User: The target is a DUF2642 domain-containing protein from Bacillaceae.

Target sequence: MKRAVALRAICCNGGTIPEPVEPPTSPTPLLGTLLTLVNERVTLEISSGIEPTITGVLSFVGTDYVVVVEDDLSVTFVLVSQIETVTPL

Starting minibinder: SNYTMEIRLSSGEIVTVPARADFGTFRVSFDSLSPRDAAAARRRYLRYNRENFEAMRRIIRRARANQ

Every structure and effect here is a computed prediction, with nothing measured in a lab.

With the starting binder as the template, what comes of S to K at position 29 together with D to A at position 31?

Advisor: The pair is expected to hurt, so the template stays. Binder S29, on strand 3, only grazes target S74, and binder D31 sits in a loop near the like charge of target D72. Removing that repulsion looks attractive, but the variant has no reliable pose to explain the loss, and neither change can be blamed alone.

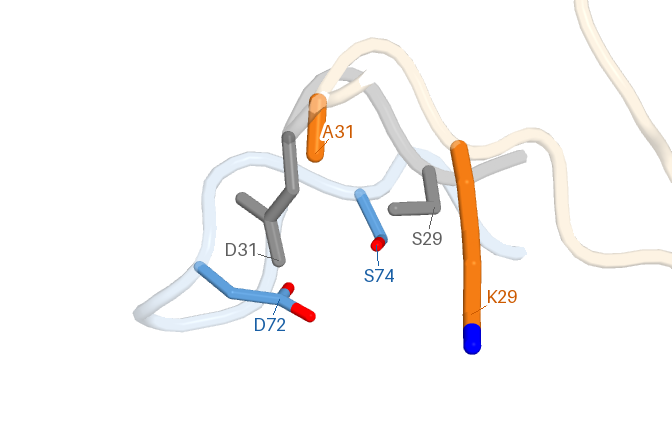
S to K at position 29 and D to A at position 31, with old side chains in gray, new ones in orange, and target D72 and S74 in blue. In every panel, a dashed line is a polar contact in that particular model; the text goes by what most predictions agree on, which may be fewer bonds.

User: What about Y to L at position 3 with F to P at position 53?

Advisor: The modelled interface improves, and this variant becomes the template. Binder Y3 on strand 1 lay against target I10 and C11, whereas leucine finds no steady partner. In helix 2, binder F53 touched target F60 and Y65, and proline keeps only Y65. The pose shifts, and binder I7, Y45 and Y48 leave target L7. These losses do not explain the gain, which belongs to the two changes together.

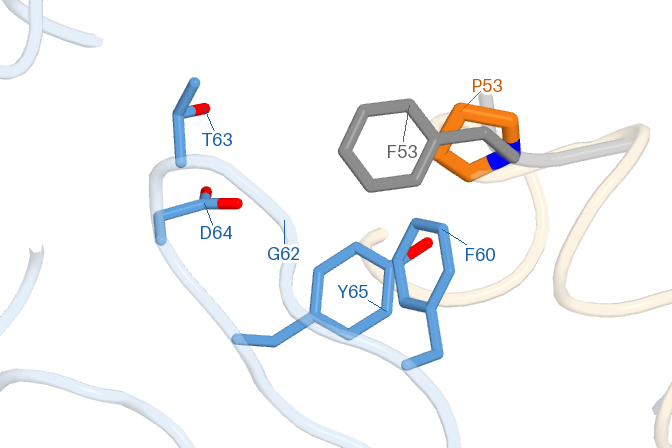
F to P at position 53, near target F60, D64 and Y65.

User: How does L to F at position 46 fare?

Advisor: Predicted affinity is far lower, so leucine stays. Binder L46 reaches from helix 1 to target V69 and V75. The variant cannot be placed with confidence, but a plausible inference is that the space against those valines suits a branched aliphatic side chain and is too tight for a rigid ring.

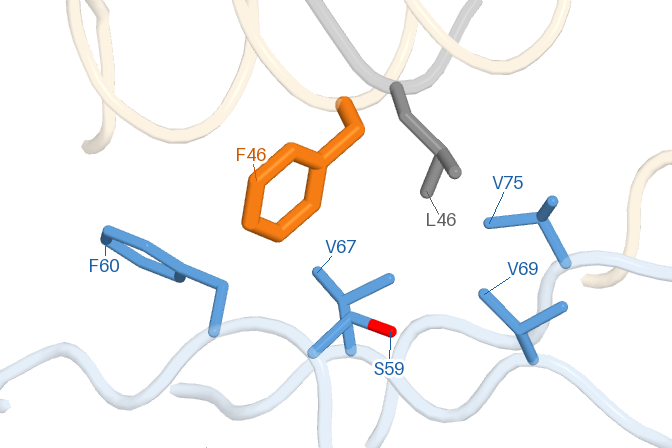
L to F at position 46, with target V67, V69 and V75.

User: And V to Y at position 28?

Advisor: Computed binding goes down sharply, and valine is kept. Binder V28 on strand 3 makes a backbone hydrogen bond with target V75. Tyrosine has the same backbone groups, so its bulk may be what upsets the strand pairing, though there is no trustworthy pose to confirm it.

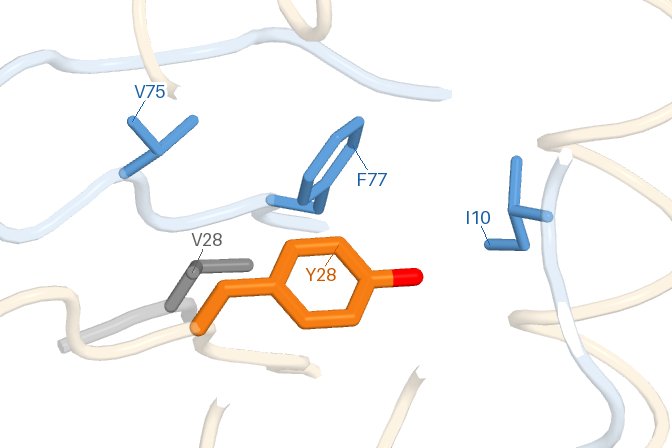
V to Y at position 28, beside target I10, V75 and F77.

User: What does N to D at position 49 do?

Advisor: It is computed to be unfavorable and is dropped. In this template, binder N49 on helix 1 rests on target F77. Aspartate keeps that contact and adds packing and a hydrogen bond with target Y65, while a shifted pose brings binder E6 and I7 onto target L7, R8 and I10. The added contacts do not account for the loss. Placing a charge among aromatic rings may cost more than they return.

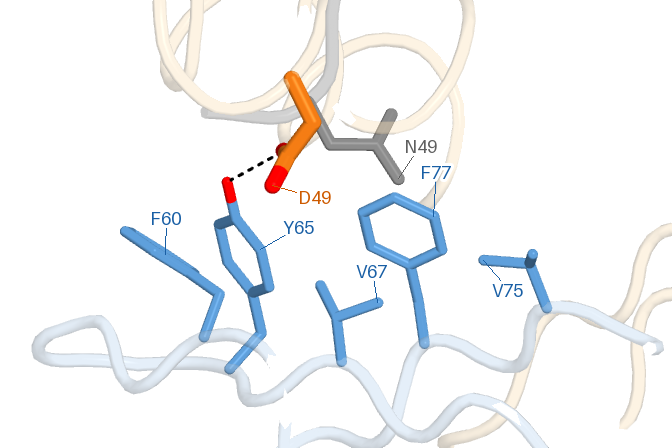
N to D at position 49, among target F60, Y65 and F77.

User: What happens with F to E at position 26?

Advisor: The modelled interface deteriorates badly, so the template keeps phenylalanine. Binder F26 on strand 3 both packs against target F77 and hydrogen-bonds to its backbone. Glutamate retains the backbone bond but loses the packing, and the pose moves. This suggests that strand pairing here needs the support of a hydrophobic side chain.

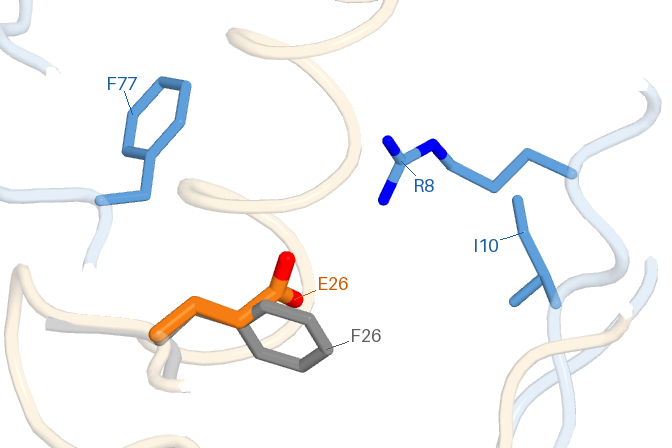
F to E at position 26, with target R8, I10 and F77.

User: And F to D at position 26 combined with R to M at position 42?

Advisor: This is expected to hurt a great deal, and neither change is kept. In the template, binder F26 meets target F77, and binder R42 on helix 1 lies against target L73 and V75. The variant has no dependable pose. Given the glutamate result, another acid at position 26 could be enough to explain the loss, but the methionine's share is unknown.

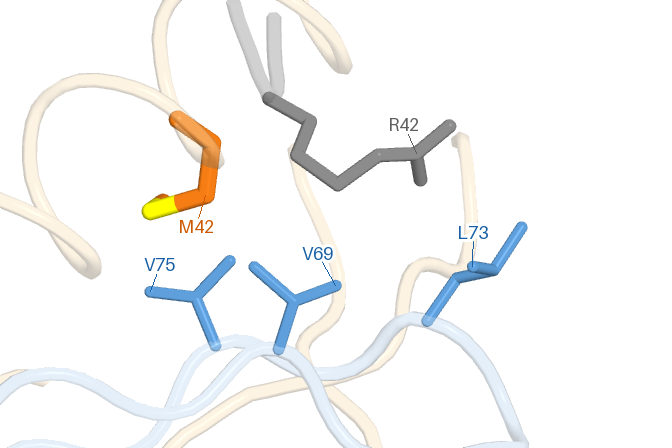
R to M at position 42, with the variant laid onto the template's pose beside target V69, L73 and V75.

User: What about F to P at position 23?

Advisor: Predicted affinity is higher, and proline joins the template. Binder F23, in the loop before strand 3, leaned on target Q82. In the shifted pose, proline only brushes target S48, I50 and Q82. Such light contacts do not explain the gain, although proline's restricted backbone may help shape the loop for the strand pairing that follows.

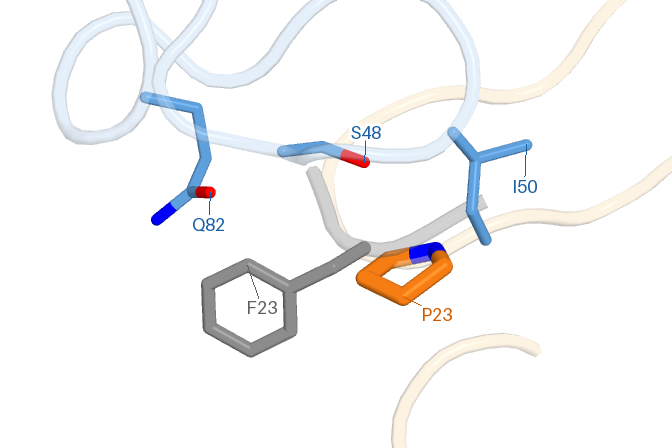
F to P at position 23, near target S48, I50 and Q82.

User: How does I to T at position 7 turn out?

Advisor: Computed binding goes down, so isoleucine remains. In the current template, binder I7 on strand 1 touches target L7, while threonine holds no lasting contact. Elsewhere, target F77 gains packing from binder F26 and loses it from binder N49. The smaller, more polar threonine is probably a poorer partner for a leucine.

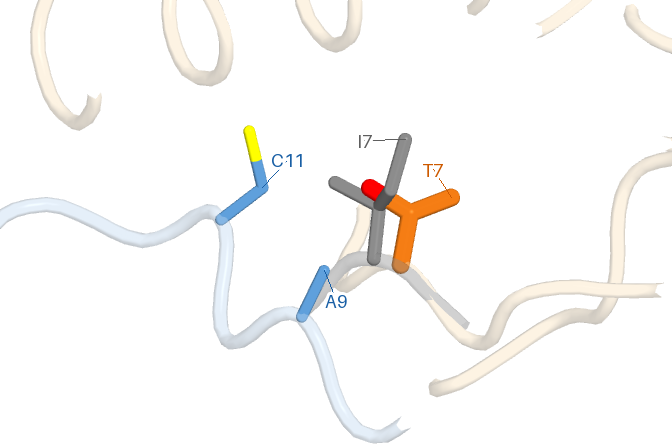
I to T at position 7, with the old binder laid onto the new pose near target A9 and C11.

User: And E to W at position 6?

Advisor: That change is computed to be strongly unfavorable and is left behind. Binder E6 on strand 1 sits against target I10. Tryptophan might seem a better match for isoleucine, yet it makes no stable target contact and the pose shifts. The large ring may simply not fit this arrangement.

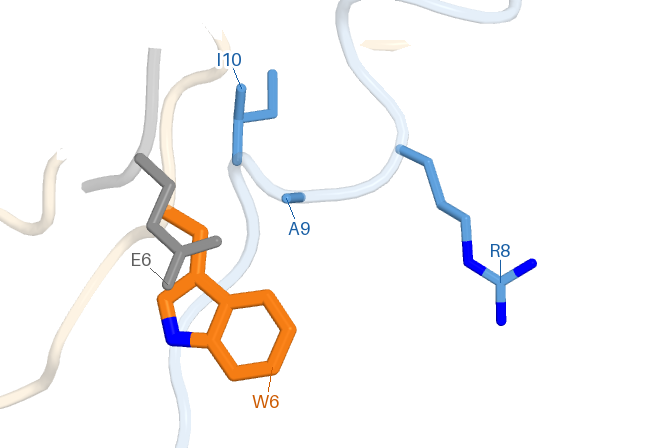
E to W at position 6, alongside target R8, A9 and I10.

User: What comes of R to I at position 64?

Advisor: The modelled interface improves greatly, making this the new template. Both side chains reach from helix 2 to target L79, but isoleucine offers a compact, uncharged surface that probably suits leucine better. The pose also adjusts: binder E6 meets target R8, binder N49 meets target F60, and the backbone of binder P23 hydrogen-bonds to target S48. Some of the benefit may therefore arise away from the change itself.

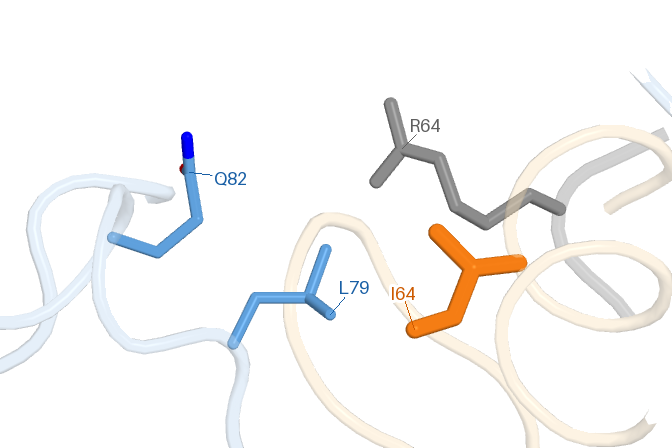
R to I at position 64, with target L79 and Q82.

User: What about N to W at position 49?

Advisor: Predicted affinity is about the same, and asparagine stays. Binder N49 now lies against target F60, Y65 and F77 and hydrogen-bonds to Y65. Tryptophan gives up that bond and covers target Y65, V67 and F77. Among other adjustments, binder R58 gains a salt bridge to target E19, while binder Y45 leaves target F77. The gains and losses appear to cancel.

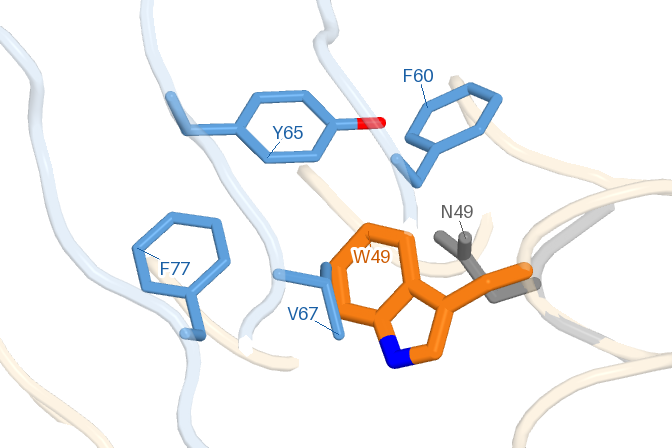
N to W at position 49, among target F60, Y65, V67 and F77.

User: And N to L at position 2 with N to Y at position 49?

Advisor: Computed binding goes down steeply, leaving the template unchanged. Binder position 2, in a loop, has no steady target partner either way. Binder Y49 hydrogen-bonds to target S59 and touches F60, V67 and F77, but target Y65 loses its contacts with binder positions 49, 53 and 60. Since tryptophan is tolerated and still reaches Y65, that loss is a likelier cause than size, though the change at position 2 cannot be excluded.

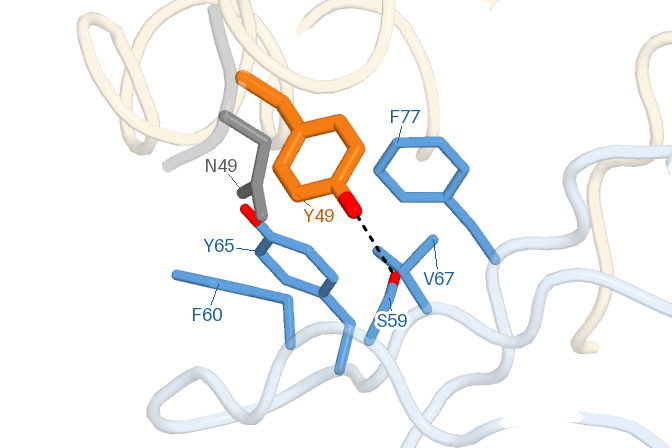
N to Y at position 49, with target S59, F60, Y65, V67 and F77.

User: What does P to I at position 23 do?

Advisor: It is computed to be roughly neutral, so proline is retained. Binder P23 touches target I50 and makes a backbone hydrogen bond to target S48. Isoleucine merely skims target S48 and Q82, but binder D22 gains a hydrogen bond to the backbone of target I50, perhaps in compensation. Proline's ring thus seems dispensable, and its earlier benefit may have come partly from removing phenylalanine.

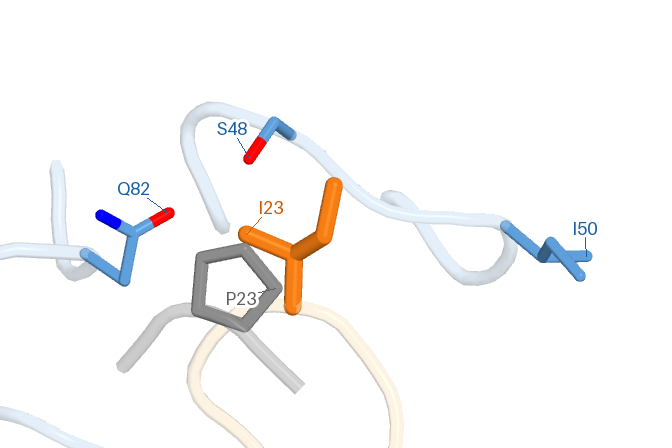
P to I at position 23, near target S48, I50 and Q82.

User: How about T to Y at position 4?

Advisor: The modelled interface is about as good as before, and the change is not adopted. Binder T4 on strand 1 has no regular target contact, whereas tyrosine forms a backbone hydrogen bond with target L7. Binder N2 and R58 also reach target A4 and E19, respectively, but binder P23 loses its bond to target S48. New contacts need not add up to a net gain.

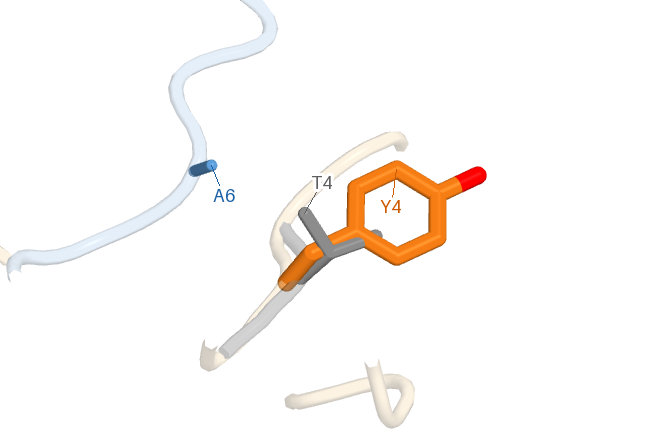
T to Y at position 4, with the old binder laid onto the new pose beside target A6.

User: What happens with R to A at position 42 plus A to W at position 65?

Advisor: Predicted affinity is much lower, and both changes are discarded. Alanine loses the contacts that binder R42 made with target L73 and V75. On helix 2, binder W65 reaches target P20 where alanine had no partner, and the pose shifts. Arginine's long aliphatic stem may be useful cover for that hydrophobic patch, but the tryptophan could also be responsible.

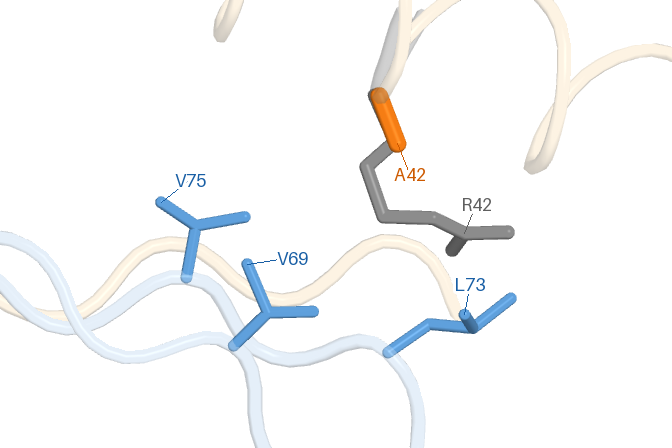
R to A at position 42, facing target V69, L73 and V75.

User: And R to E at position 44?

Advisor: Computed binding hardly moves, so the template stands. Neither side chain at this helix 1 position keeps in touch with the target, which probably explains why reversing the charge is tolerated. Binder E6 loses its contact with target R8 at no evident cost.

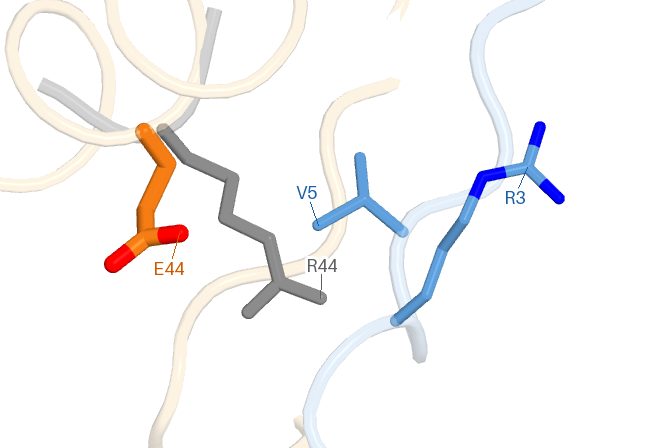
R to E at position 44, with target R3 and V5.

User: What about R to F at position 61?

Advisor: It is expected to make little difference, and arginine stays. Binder R61 on helix 2 forms a salt bridge with target D64 and rests on target L79. Phenylalanine instead lies against target D64, Y65 and L79, so broader packing seems to make up for the lost charge pair.

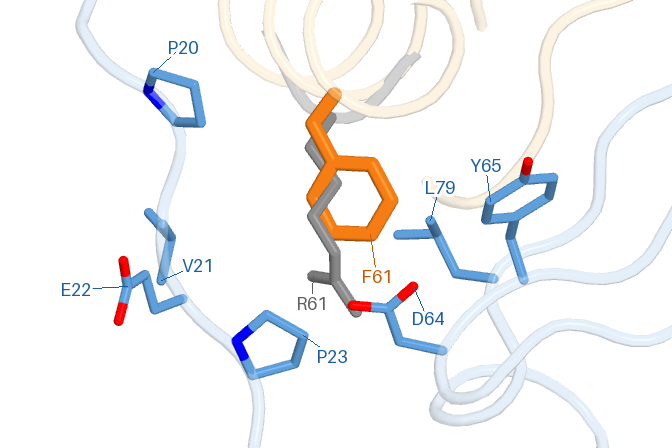
R to F at position 61, near target E22, D64, Y65 and L79.

User: Which design ranks best overall, and what does this target want from a binder?

Advisor: The best carries Y to L at position 3, F to P at position 23, F to P at position 53 and R to I at position 64. Its predicted affinity is far higher than that of the starting binder, and its interface is modelled with confidence.

Its sequence: SNLTMEIRLSSGEIVTVPARADPGTFRVSFDSLSPRDAAAARRRYLRYNRENPEAMRRIIRRAIANQ

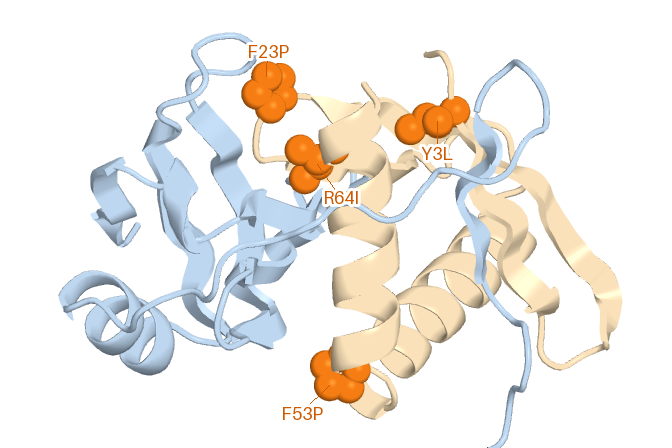
The whole final complex, with the target in pale blue, the binder in pale orange, and side chains that differ from the start as orange spheres.

The predictions favor a binder that pairs a strand with the target and covers the neighboring hydrophobic surface with helices. Binder G24, F26 and V28 make backbone hydrogen bonds to target L79, F77 and V75, respectively. Phenylalanine is preferred over an acid at binder position 26, and aliphatic side chains over aromatic ones at 28 and 46. Isoleucine is favored at binder position 7 and especially at 64, against target L79.

Binder position 49 accepts asparagine or tryptophan, both uncharged and touching target Y65 and F77, while loop position 23 accepts proline or isoleucine. Binder R27 forms salt bridges with target E51 and E70, and binder R57 with target E22 and D64, although no variant tests them. Binder position 61 can use either a salt bridge or aromatic packing, and 44 tolerates either charge.

The predictions argue against acids at binder position 26, aspartate at 49, bulky rings at 6, 28 and 46, and threonine at 7. Keeping binder R42 and avoiding tyrosine at 49 also look prudent, though that evidence comes only from paired changes.